The target was an HPt (histidine phosphotransfer) domain-containing protein from Oceanospirillales, possibly represented here by a single domain. Its binding site lay on helices and mixed hydrophobic side chains with charged and polar ones. The binder was a 117-residue nanobody, numbered sequentially along its chain rather than by an antibody scheme.

Target sequence: MLNMEMLRDFFGDEGEIREVLAQFVETTDSDIQQLEQAIEERDIGQIAELAHRIKGASQVIGAADLVRAVGELEADARTHDDHCFDELYAALAETYRHVSEEIQSL

Starting nanobody: EVQLVESGGGLVQPGGSLRLSCVGSGRYRYIMDGGWYRQAPGQEPEFLARITVLGITNYADSVKGRFTISRDLAKSTVYLQMDYLKPEDTAVYYCNAEILFGPGDAWGQGTQVTVSS

Backbone model:
């Protein structure tokens, strides 16, 4: 799920990569928790903001599957149609669990 | 928490060049999308250029062909190369950036650019 070639190209230093990935896990753990709460409260504006934040971080670390999953949630939050937050959140949360486990195995 | 620090401003003659730098520091130091704005006294802020984390650039028509934005993700730095400077380029130049893991956009305090003979 991680793109190690992209991380090495962007950061170059294994120490920098570890620091960035540690910051990613710390902040995204919190953002995912807040996102679940925002969905329970049907706070669509907060859902969109949190999804955008997770998406940006995922892009930098090259987690393409995570970018796709959270991008679908962000796009859904910005439409006027019936929302699929529970399904999209479940897919995002599972994708994030896999990415987080991969980071921890490094 | 996050600080953006601009540098590279100063006094330059018409037709000259300057290279501005915007460096992120602190806990949330990595710049994802970064950009430059300027403001002369008594005027509204003017957008100049922006670069995404993937390297896609966008320029205001007023500076196209004279200014070049670039970045170095590892150094947490966004650059603005300014060529063929004119007196009307005189302003305070501000960096704005979306910060990786940060609480949203951040602004620097600005760097003065003065183009005068």
């Amino acid at each position: 799920m991680l793109n190690m070639e992209m991380l090495r190209d962007f950061f170059g230093d294994e120490g920098e990569i570890r620091e960035v990935l540690a910051q990613f896990v710390e902040t995204t753990d919190s953002d995912i928790q807040q996102l679940e709460q925002a969905i329970e409260e049907r706070d669509i504006g907060q859902i969109a903001e949190l999804a955008h934040r997770i998406k940006g971080a995922s892009q930098v670390i090259g987690a393409a599957d995570l970018v796709r999953a959270v991008g679908e949630l962000e796009a859904d939050a910005r439409t006027h149609d019936d929302h699929c937050f529970d399904e999209l959140y479940a897919a995002l949360a599972e994708t994030y669990r896999h990415v987080s486990e991969e980071i921890q195995s490094l | 928490e996050v600080q953006l620090v601009e540098s590279g401003g100063g006094l330059v003659q018409p037709g000259g060049s300057l290279r501005l730098s915007c460096v992120g520091s602190g806990r949330y130091r990595y710049i994802m999308d970064g950009g430059w704005y300027r403001q002369a006294p008594g005027q509204e802020p003017e957008f100049l250029a922006r670069i995404t984390v993937l390297g896609i650039t966008n320029y205001a028509d007023s500076v196209k062909g004279r200014f070049t934005i670039s970045r170095d993700l590892a150094k947490s730095t966004v650059y603005l190369q300014m060529d063929y400077l004119k007196p009307e380029d005189t302003a305070v130049y501000y960096c704005n950036a979306e910060i990786l893991f940060g609480p949203g956009d951040a602004w620097g305090q600005g760097t003065q650019v003065t183009v005068s003979s």

All structures and changes in binding described here were computed, and none was measured. Each round made one or more swaps in the best nanobody so far, the incumbent, and was compared with it.

Round 1 changed proline 103 to isoleucine in CDR3, where the proline grazed the target's Arg53. The swap was predicted to diminish binding, and no reliable pose emerged. So marginal a contact explained little, although proline's rigid ring may have helped shape the loop.

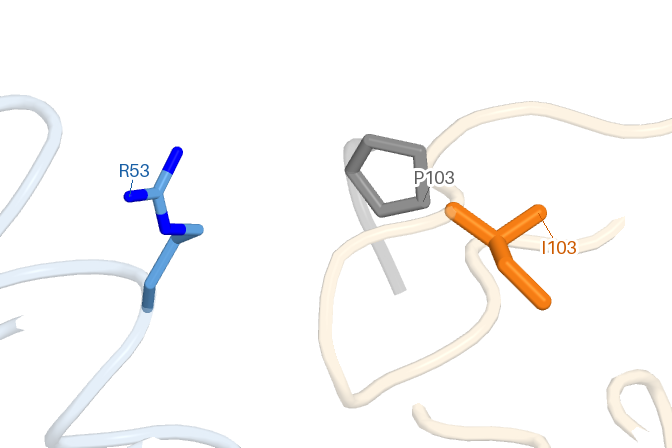
Proline 103 to isoleucine near the target's Arg53, with the old side chain gray, the new one orange and target residues blue. Only one of the repeated predictions is pictured each time, with dashes for its possible hydrogen bonds; the description keeps to bonds found in a majority of the models.

Round 2 combined leucine 100 to tryptophan with glycine 102 to tyrosine, both in CDR3. The leucine had packed against the target's Ala57 and Val60, and the glycine's backbone had hydrogen-bonded to the target's Arg53. The pair was predicted to diminish binding. The complex could not be modelled with confidence, and two added aromatic side chains may have crowded the loop.

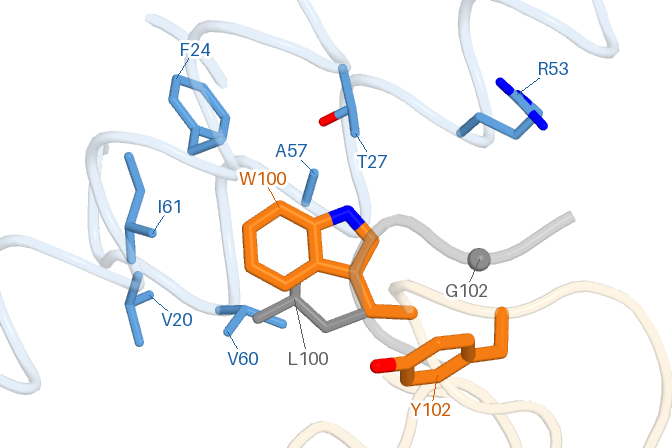
Leucine 100 to tryptophan and glycine 102 to tyrosine, with the target's Arg53, Ala57 and Val60.

Round 3 took the same positions, changing leucine 100 to glutamate and glycine 102 to aspartate. Predicted binding diminished, and the pose was uncertain. The target's Arg53 offered a positive charge, but a carboxylate would be costly to bury against its nonpolar Ala57 and Val60.

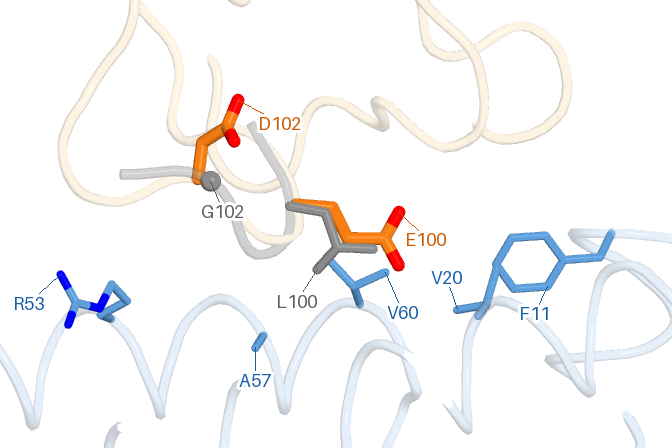
Leucine 100 to glutamate and glycine 102 to aspartate, with the target's Arg53, Ala57 and Val60.

Round 4 paired tyrosine 30 to asparagine, in CDR1, with leucine 100 to valine. The tyrosine had rested on the target's Phe11 and Val20 and hydrogen-bonded to its Glu16. These swaps were predicted to diminish binding and gave no dependable pose. Both removed hydrophobic surface, a plausible shared cause.

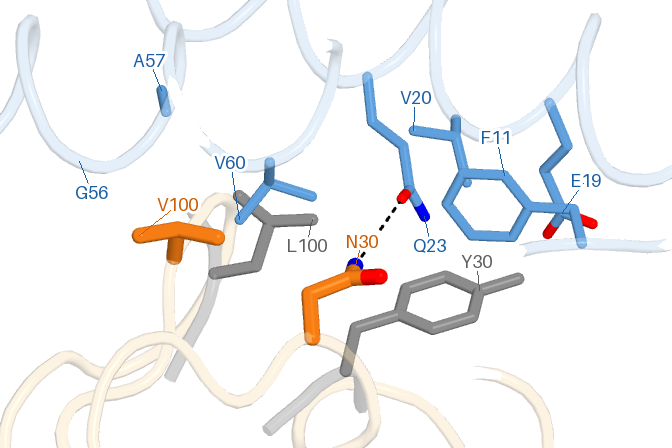
Tyrosine 30 to asparagine and leucine 100 to valine, with the target's Phe11, Val20, Ala57 and Val60.

Round 5 tested tyrosine 30 to lysine and phenylalanine 101 to proline. The phenylalanine, in CDR3, had lain against the target's Val20, Gln23, Phe24, Thr27 and Ala57. Binding was predicted to diminish, with the nanobody's placement unresolved. A charge beside the target's Phe11 or a newly constrained CDR3 backbone could have been responsible.

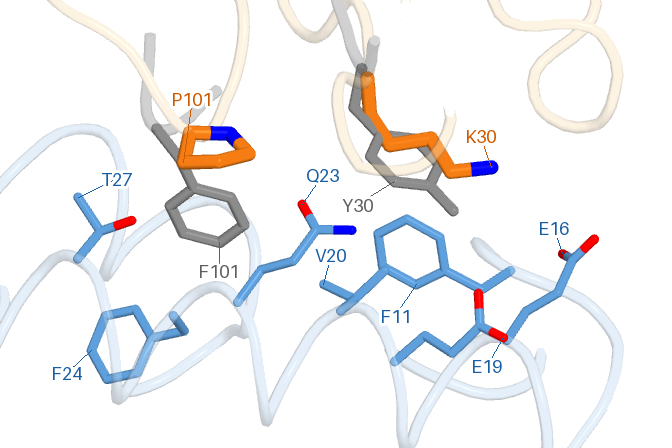
Tyrosine 30 to lysine and phenylalanine 101 to proline, with the target's Phe11, Val20, Gln23 and Phe24.

Round 6 brought together arginine 27 to lysine, leucine 100 to phenylalanine and phenylalanine 101 to tryptophan. The arginine, in CDR1, had formed a salt bridge with the target's Glu26, while the other two packed on the helices. The set was predicted to diminish binding. No trustworthy pose resulted, but since lysine retained the charge, the enlarged CDR3 side chains were the likelier suspects.

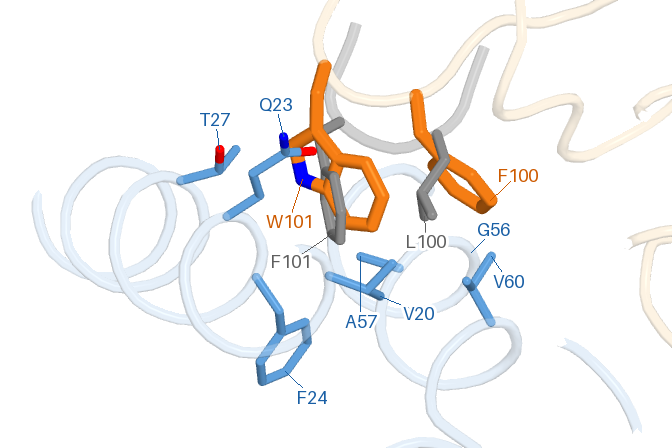
Leucine 100 to phenylalanine and phenylalanine 101 to tryptophan, with the target's Val20, Phe24, Ala57 and Val60.

Round 7 changed only phenylalanine 101 to tyrosine, adding a hydroxyl to the ring that touched the target's Val20 and Phe24. This was predicted to diminish binding, and left the pose in doubt. The spot may have lacked room for anything larger than phenylalanine.

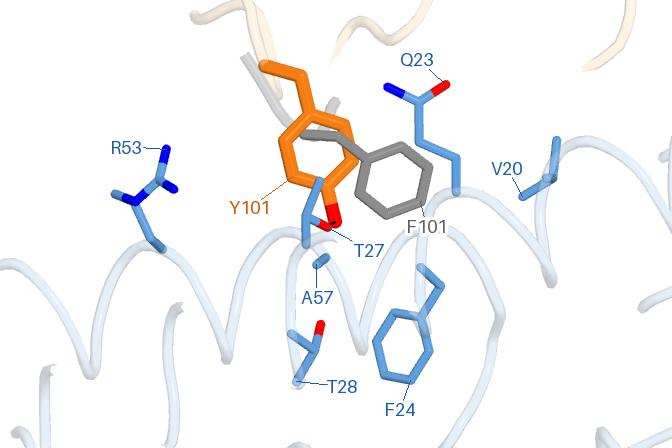
Phenylalanine 101 to tyrosine, with the target's Val20, Gln23, Phe24 and Thr27.

Round 8 changed tyrosine 28 to phenylalanine in CDR1, where the tyrosine brushed the target's Gln23 and Thr27. Predicted binding stayed about level, and the swap was not kept. The hydroxyl seemed dispensable, though an uncertain pose made that reading tentative.

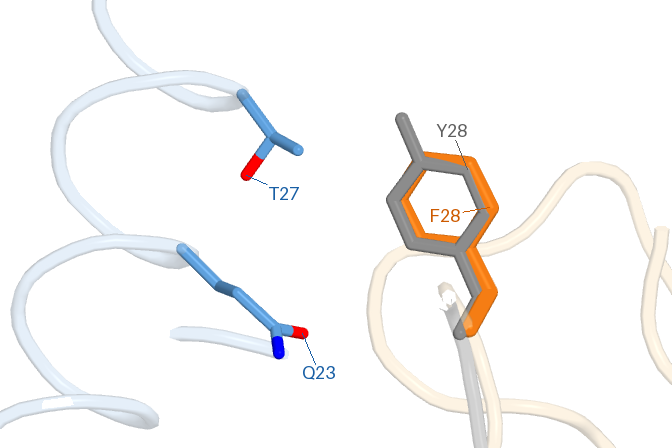
Tyrosine 28 to phenylalanine, with the target's Gln23 and Thr27.

Round 9 comprised arginine 27 to glutamine, arginine 29 to asparagine and leucine 100 to tyrosine. The first arginine had paired with the target's Glu26, the second with its Glu16 and Glu19, and the leucine had met its Ala57 and Val60. The trio was predicted to diminish binding and yielded no settled pose. Lost charge pairing could not be separated from added bulk at position 100.

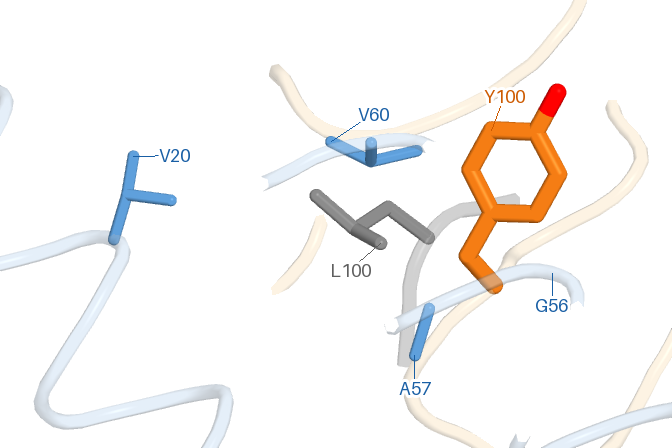
Leucine 100 to tyrosine, with the target's Val20, Gly56, Ala57 and Val60.

Round 10 joined arginine 29 to lysine, beside the target's Glu16 and Glu19, with phenylalanine 101 to tyrosine. The result was diminished predicted binding and an unreliable model. The tyrosine had been unfavorable alone, so little could be inferred about the lysine.

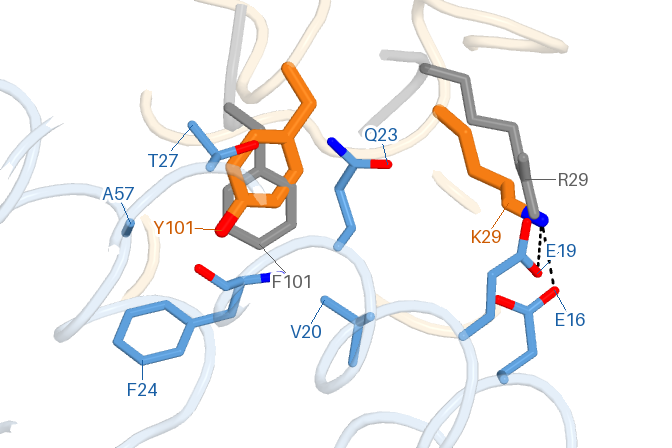
Arginine 29 to lysine and phenylalanine 101 to tyrosine, with the target's Glu16, Glu19, Val20 and Phe24.

Round 11 introduced leucine 100 to aspartate, glycine 102 to glutamate and proline 103 to serine, in the stretch facing the target's Arg53, Ala57 and Val60. They were predicted to diminish binding, and no clear pose was found. As in round 3, acidic groups may have suited this largely nonpolar surface poorly.

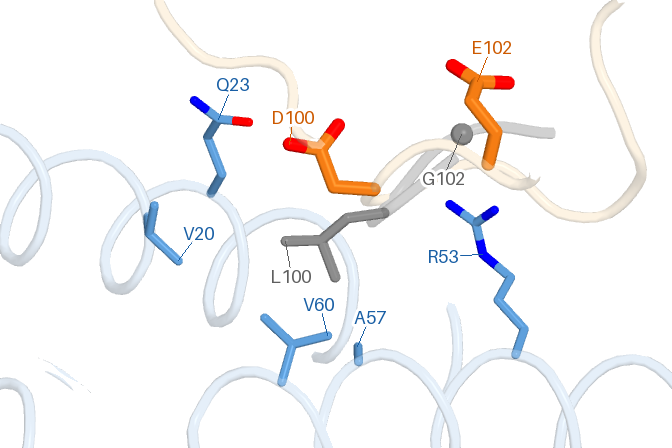
Leucine 100 to aspartate and glycine 102 to glutamate, laid onto the earlier design's pose, with the target's Arg53, Ala57 and Val60.

Round 12 applied arginine 29 to serine, tyrosine 30 to phenylalanine and leucine 100 to phenylalanine. The first two residues had both bonded to the target's Glu16, and the leucine had packed on its Ala57 and Val60. Binding was predicted to diminish. With no credible pose, the loss of charge and the larger side chain at position 100 both remained possible causes.

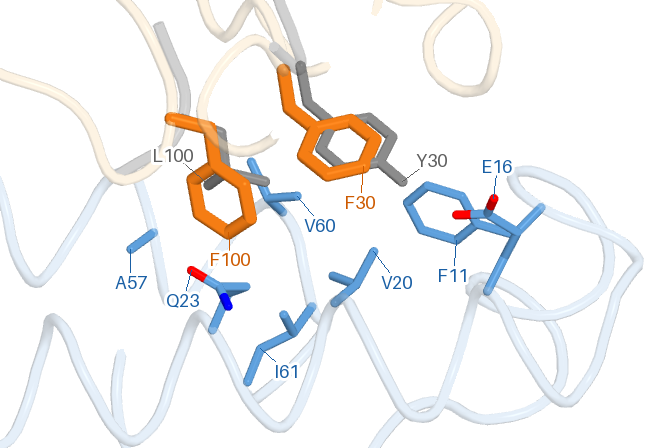
Tyrosine 30 to phenylalanine and leucine 100 to phenylalanine, with the target's Phe11, Glu16, Ala57 and Val60.

Round 13 combined methionine 32 to leucine, leucine 54 to isoleucine and glycine 102 to leucine. The methionine, in CDR1, had packed on the target's Gly56 and Val60. The leucine, in CDR2, had made no lasting contact, and the glycine had bonded through its backbone to the target's Arg53. Together the swaps were predicted to boost binding, and this variant became the incumbent.

Leu32 packed on the target's Gly56, while Ile54 and Leu102 lightly touched its Gln59 and Arg53, respectively. The nanobody's unchanged Val53 also gained packing against Gln59. A closer fit of CDR2 to this helix may have helped, but no single swap could be credited.

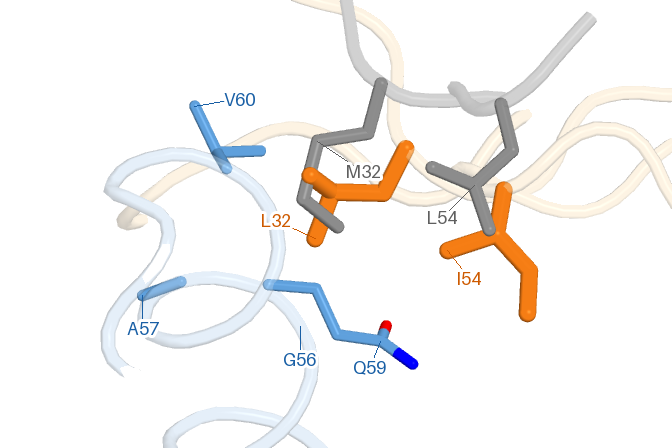
Methionine 32 to leucine and leucine 54 to isoleucine, with the target's Gly56, Ala57, Gln59 and Val60.

Round 14 changed tyrosine 30 to valine. In the new incumbent, the tyrosine packed on the target's Phe11 and hydrogen-bonded to its Glu16. Predicted binding was essentially unchanged, so the incumbent stood. Valine kept the Phe11 contact and reached the target's Val60, while the nanobody's Phe101 lost contact with the target's Ala57. The new packing may have offset these losses, including the hydrogen bond.

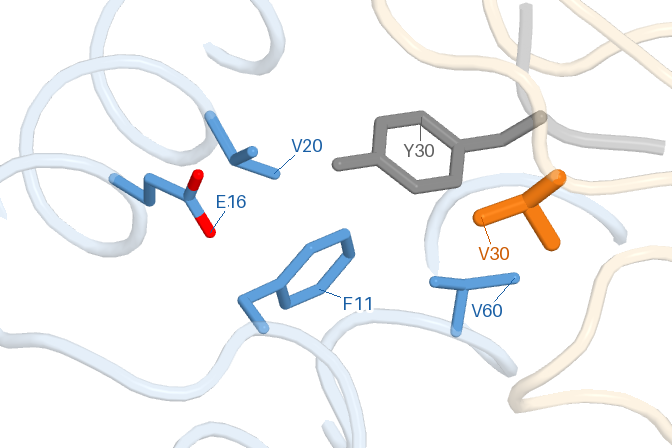
Tyrosine 30 to valine, with the target's Phe11, Glu16, Val20 and Val60.

Round 15 changed the same residue, tyrosine 30, to asparagine. This swap was predicted to diminish binding and produced no convincing pose. Because the similarly small valine had been tolerated, the target's Phe11 probably needed a hydrophobic neighbor more than a large one.

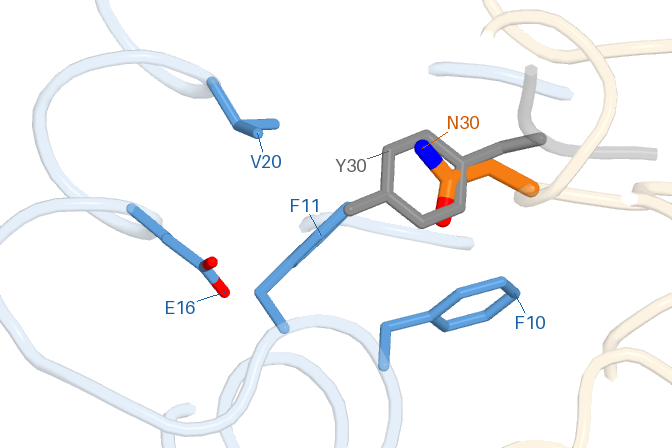
Tyrosine 30 to asparagine, with the target's Phe10, Phe11, Glu16 and Val20.

Round 16 coupled tyrosine 28 to histidine with tyrosine 30 to valine. The first tyrosine had skimmed the target's Gln23, and the second had engaged its Phe11 and Glu16. The pair was predicted to boost binding and was carried forward.

His28 packed against the target's Glu16, and Val30 against its Phe11. The nanobody's Arg29 lost its salt bridge to Glu16, and its Phe101 lost contact with the target's Ala57. Since valine alone had been neutral, the gain appeared to require the histidine, whose small polar ring may have suited the acidic neighborhood.

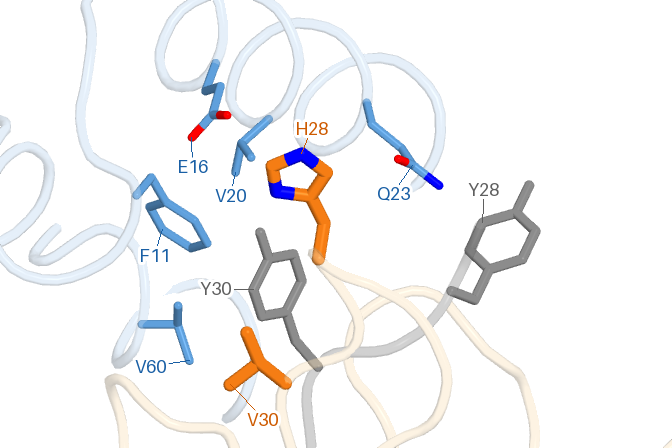
Tyrosine 28 to histidine and tyrosine 30 to valine, with the target's Phe11, Glu16, Val20 and Gln23.

Round 17 tested glycine 34 to alanine, leucine 100 to alanine and leucine 102 to glutamine. The glycine, in CDR1, had no persistent contact, Leu100 packed on the target's Ala57, and the backbone of Leu102 bonded to the target's Arg53. The combination was predicted to diminish binding sharply, and the pose was poorly defined. Lost leucine packing was a plausible cause, though the swaps were not tested apart.

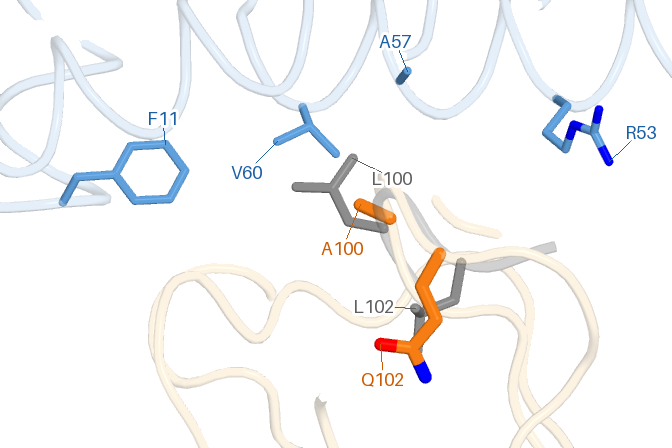
Leucine 100 to alanine and leucine 102 to glutamine, with the target's Arg53, Ala57 and Val60.

Round 18 changed phenylalanine 101 to alanine, removing a ring that packed on the target's Val20, Gln23, Phe24 and Thr27. The swap was predicted to boost binding greatly, and it was kept.

Ala101 touched only the target's Gln23, but the interface changed around it. The nanobody's Leu32, Asp33 and Val53 gained packing on the target's Ala57, His52 and Gly56, respectively, while its Glu98 lost a hydrogen bond to His52. Its Leu100 now lay against the target's Gln23 and Phe24 as well as Ala57. Despite its many contacts, the ring may have kept the loops from settling closer, which would also fit the decline with tyrosine.

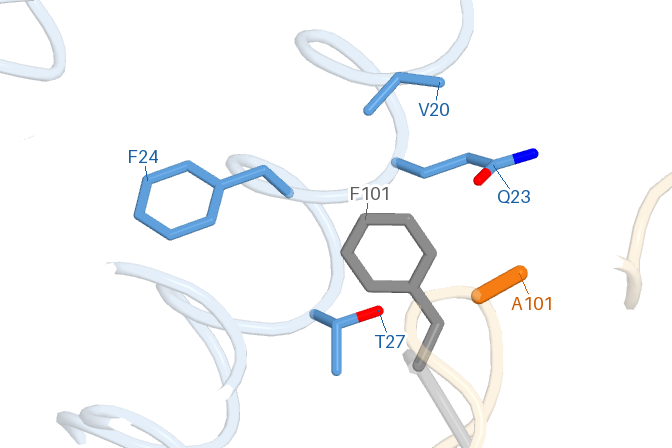
Phenylalanine 101 to alanine, with the target's Val20, Gln23, Phe24 and Thr27.

This variant was the best overall, carrying His28, Val30, Leu32, Ile54, Ala101 and Leu102. Its interface was modelled with confidence, and its predicted binding far exceeded that of the starting nanobody.

Final nanobody: EVQLVESGGGLVQPGGSLRLSCVGSGRHRVILDGGWYRQAPGQEPEFLARITVIGITNYADSVKGRFTISRDLAKSTVYLQMDYLKPEDTAVYYCNAEILALPGDAWGQGTQVTVSS

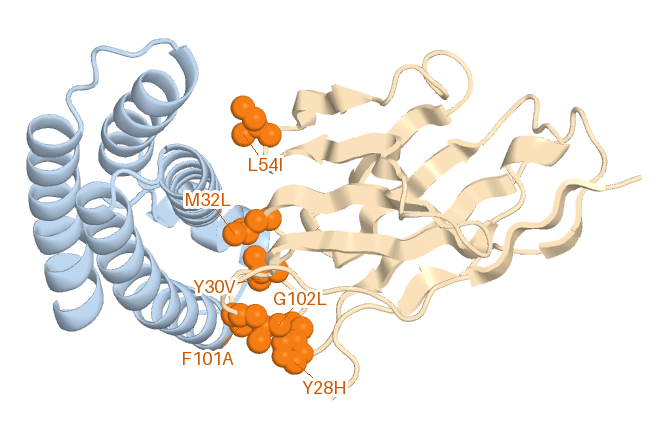
The final complex, with the target pale blue, the nanobody pale orange and side chains differing from the start as orange spheres.

Overall, the predictions favored aliphatic side chains of modest size against this target's helices. The nanobody's Leu32, Val53 and Ile54 together covered the target's Gly56, Ala57, Gln59 and Val60. Leu100 packed on the target's Gln23, Phe24 and Ala57, and every variant replacing it fared worse, although always with other swaps present. Position 101 did best with a small side chain. Position 30 favored a hydrophobic one, finally resting on the target's Val60, while the framework's Leu73 met the target's Phe10.

Polar contacts completed the modelled interface. The nanobody's Arg29 paired with the target's Glu19, its Asp33 hydrogen-bonded to the target's His52, and backbone hydrogen bonds tied positions 99, 100 and 102 to the target's Arg53. Histidine was favored at position 28 alongside Val30. The predictions argued against asparagine at 30, tyrosine at 101 and isoleucine at 103 and, less directly, against acidic or aromatic side chains at 100 and 102.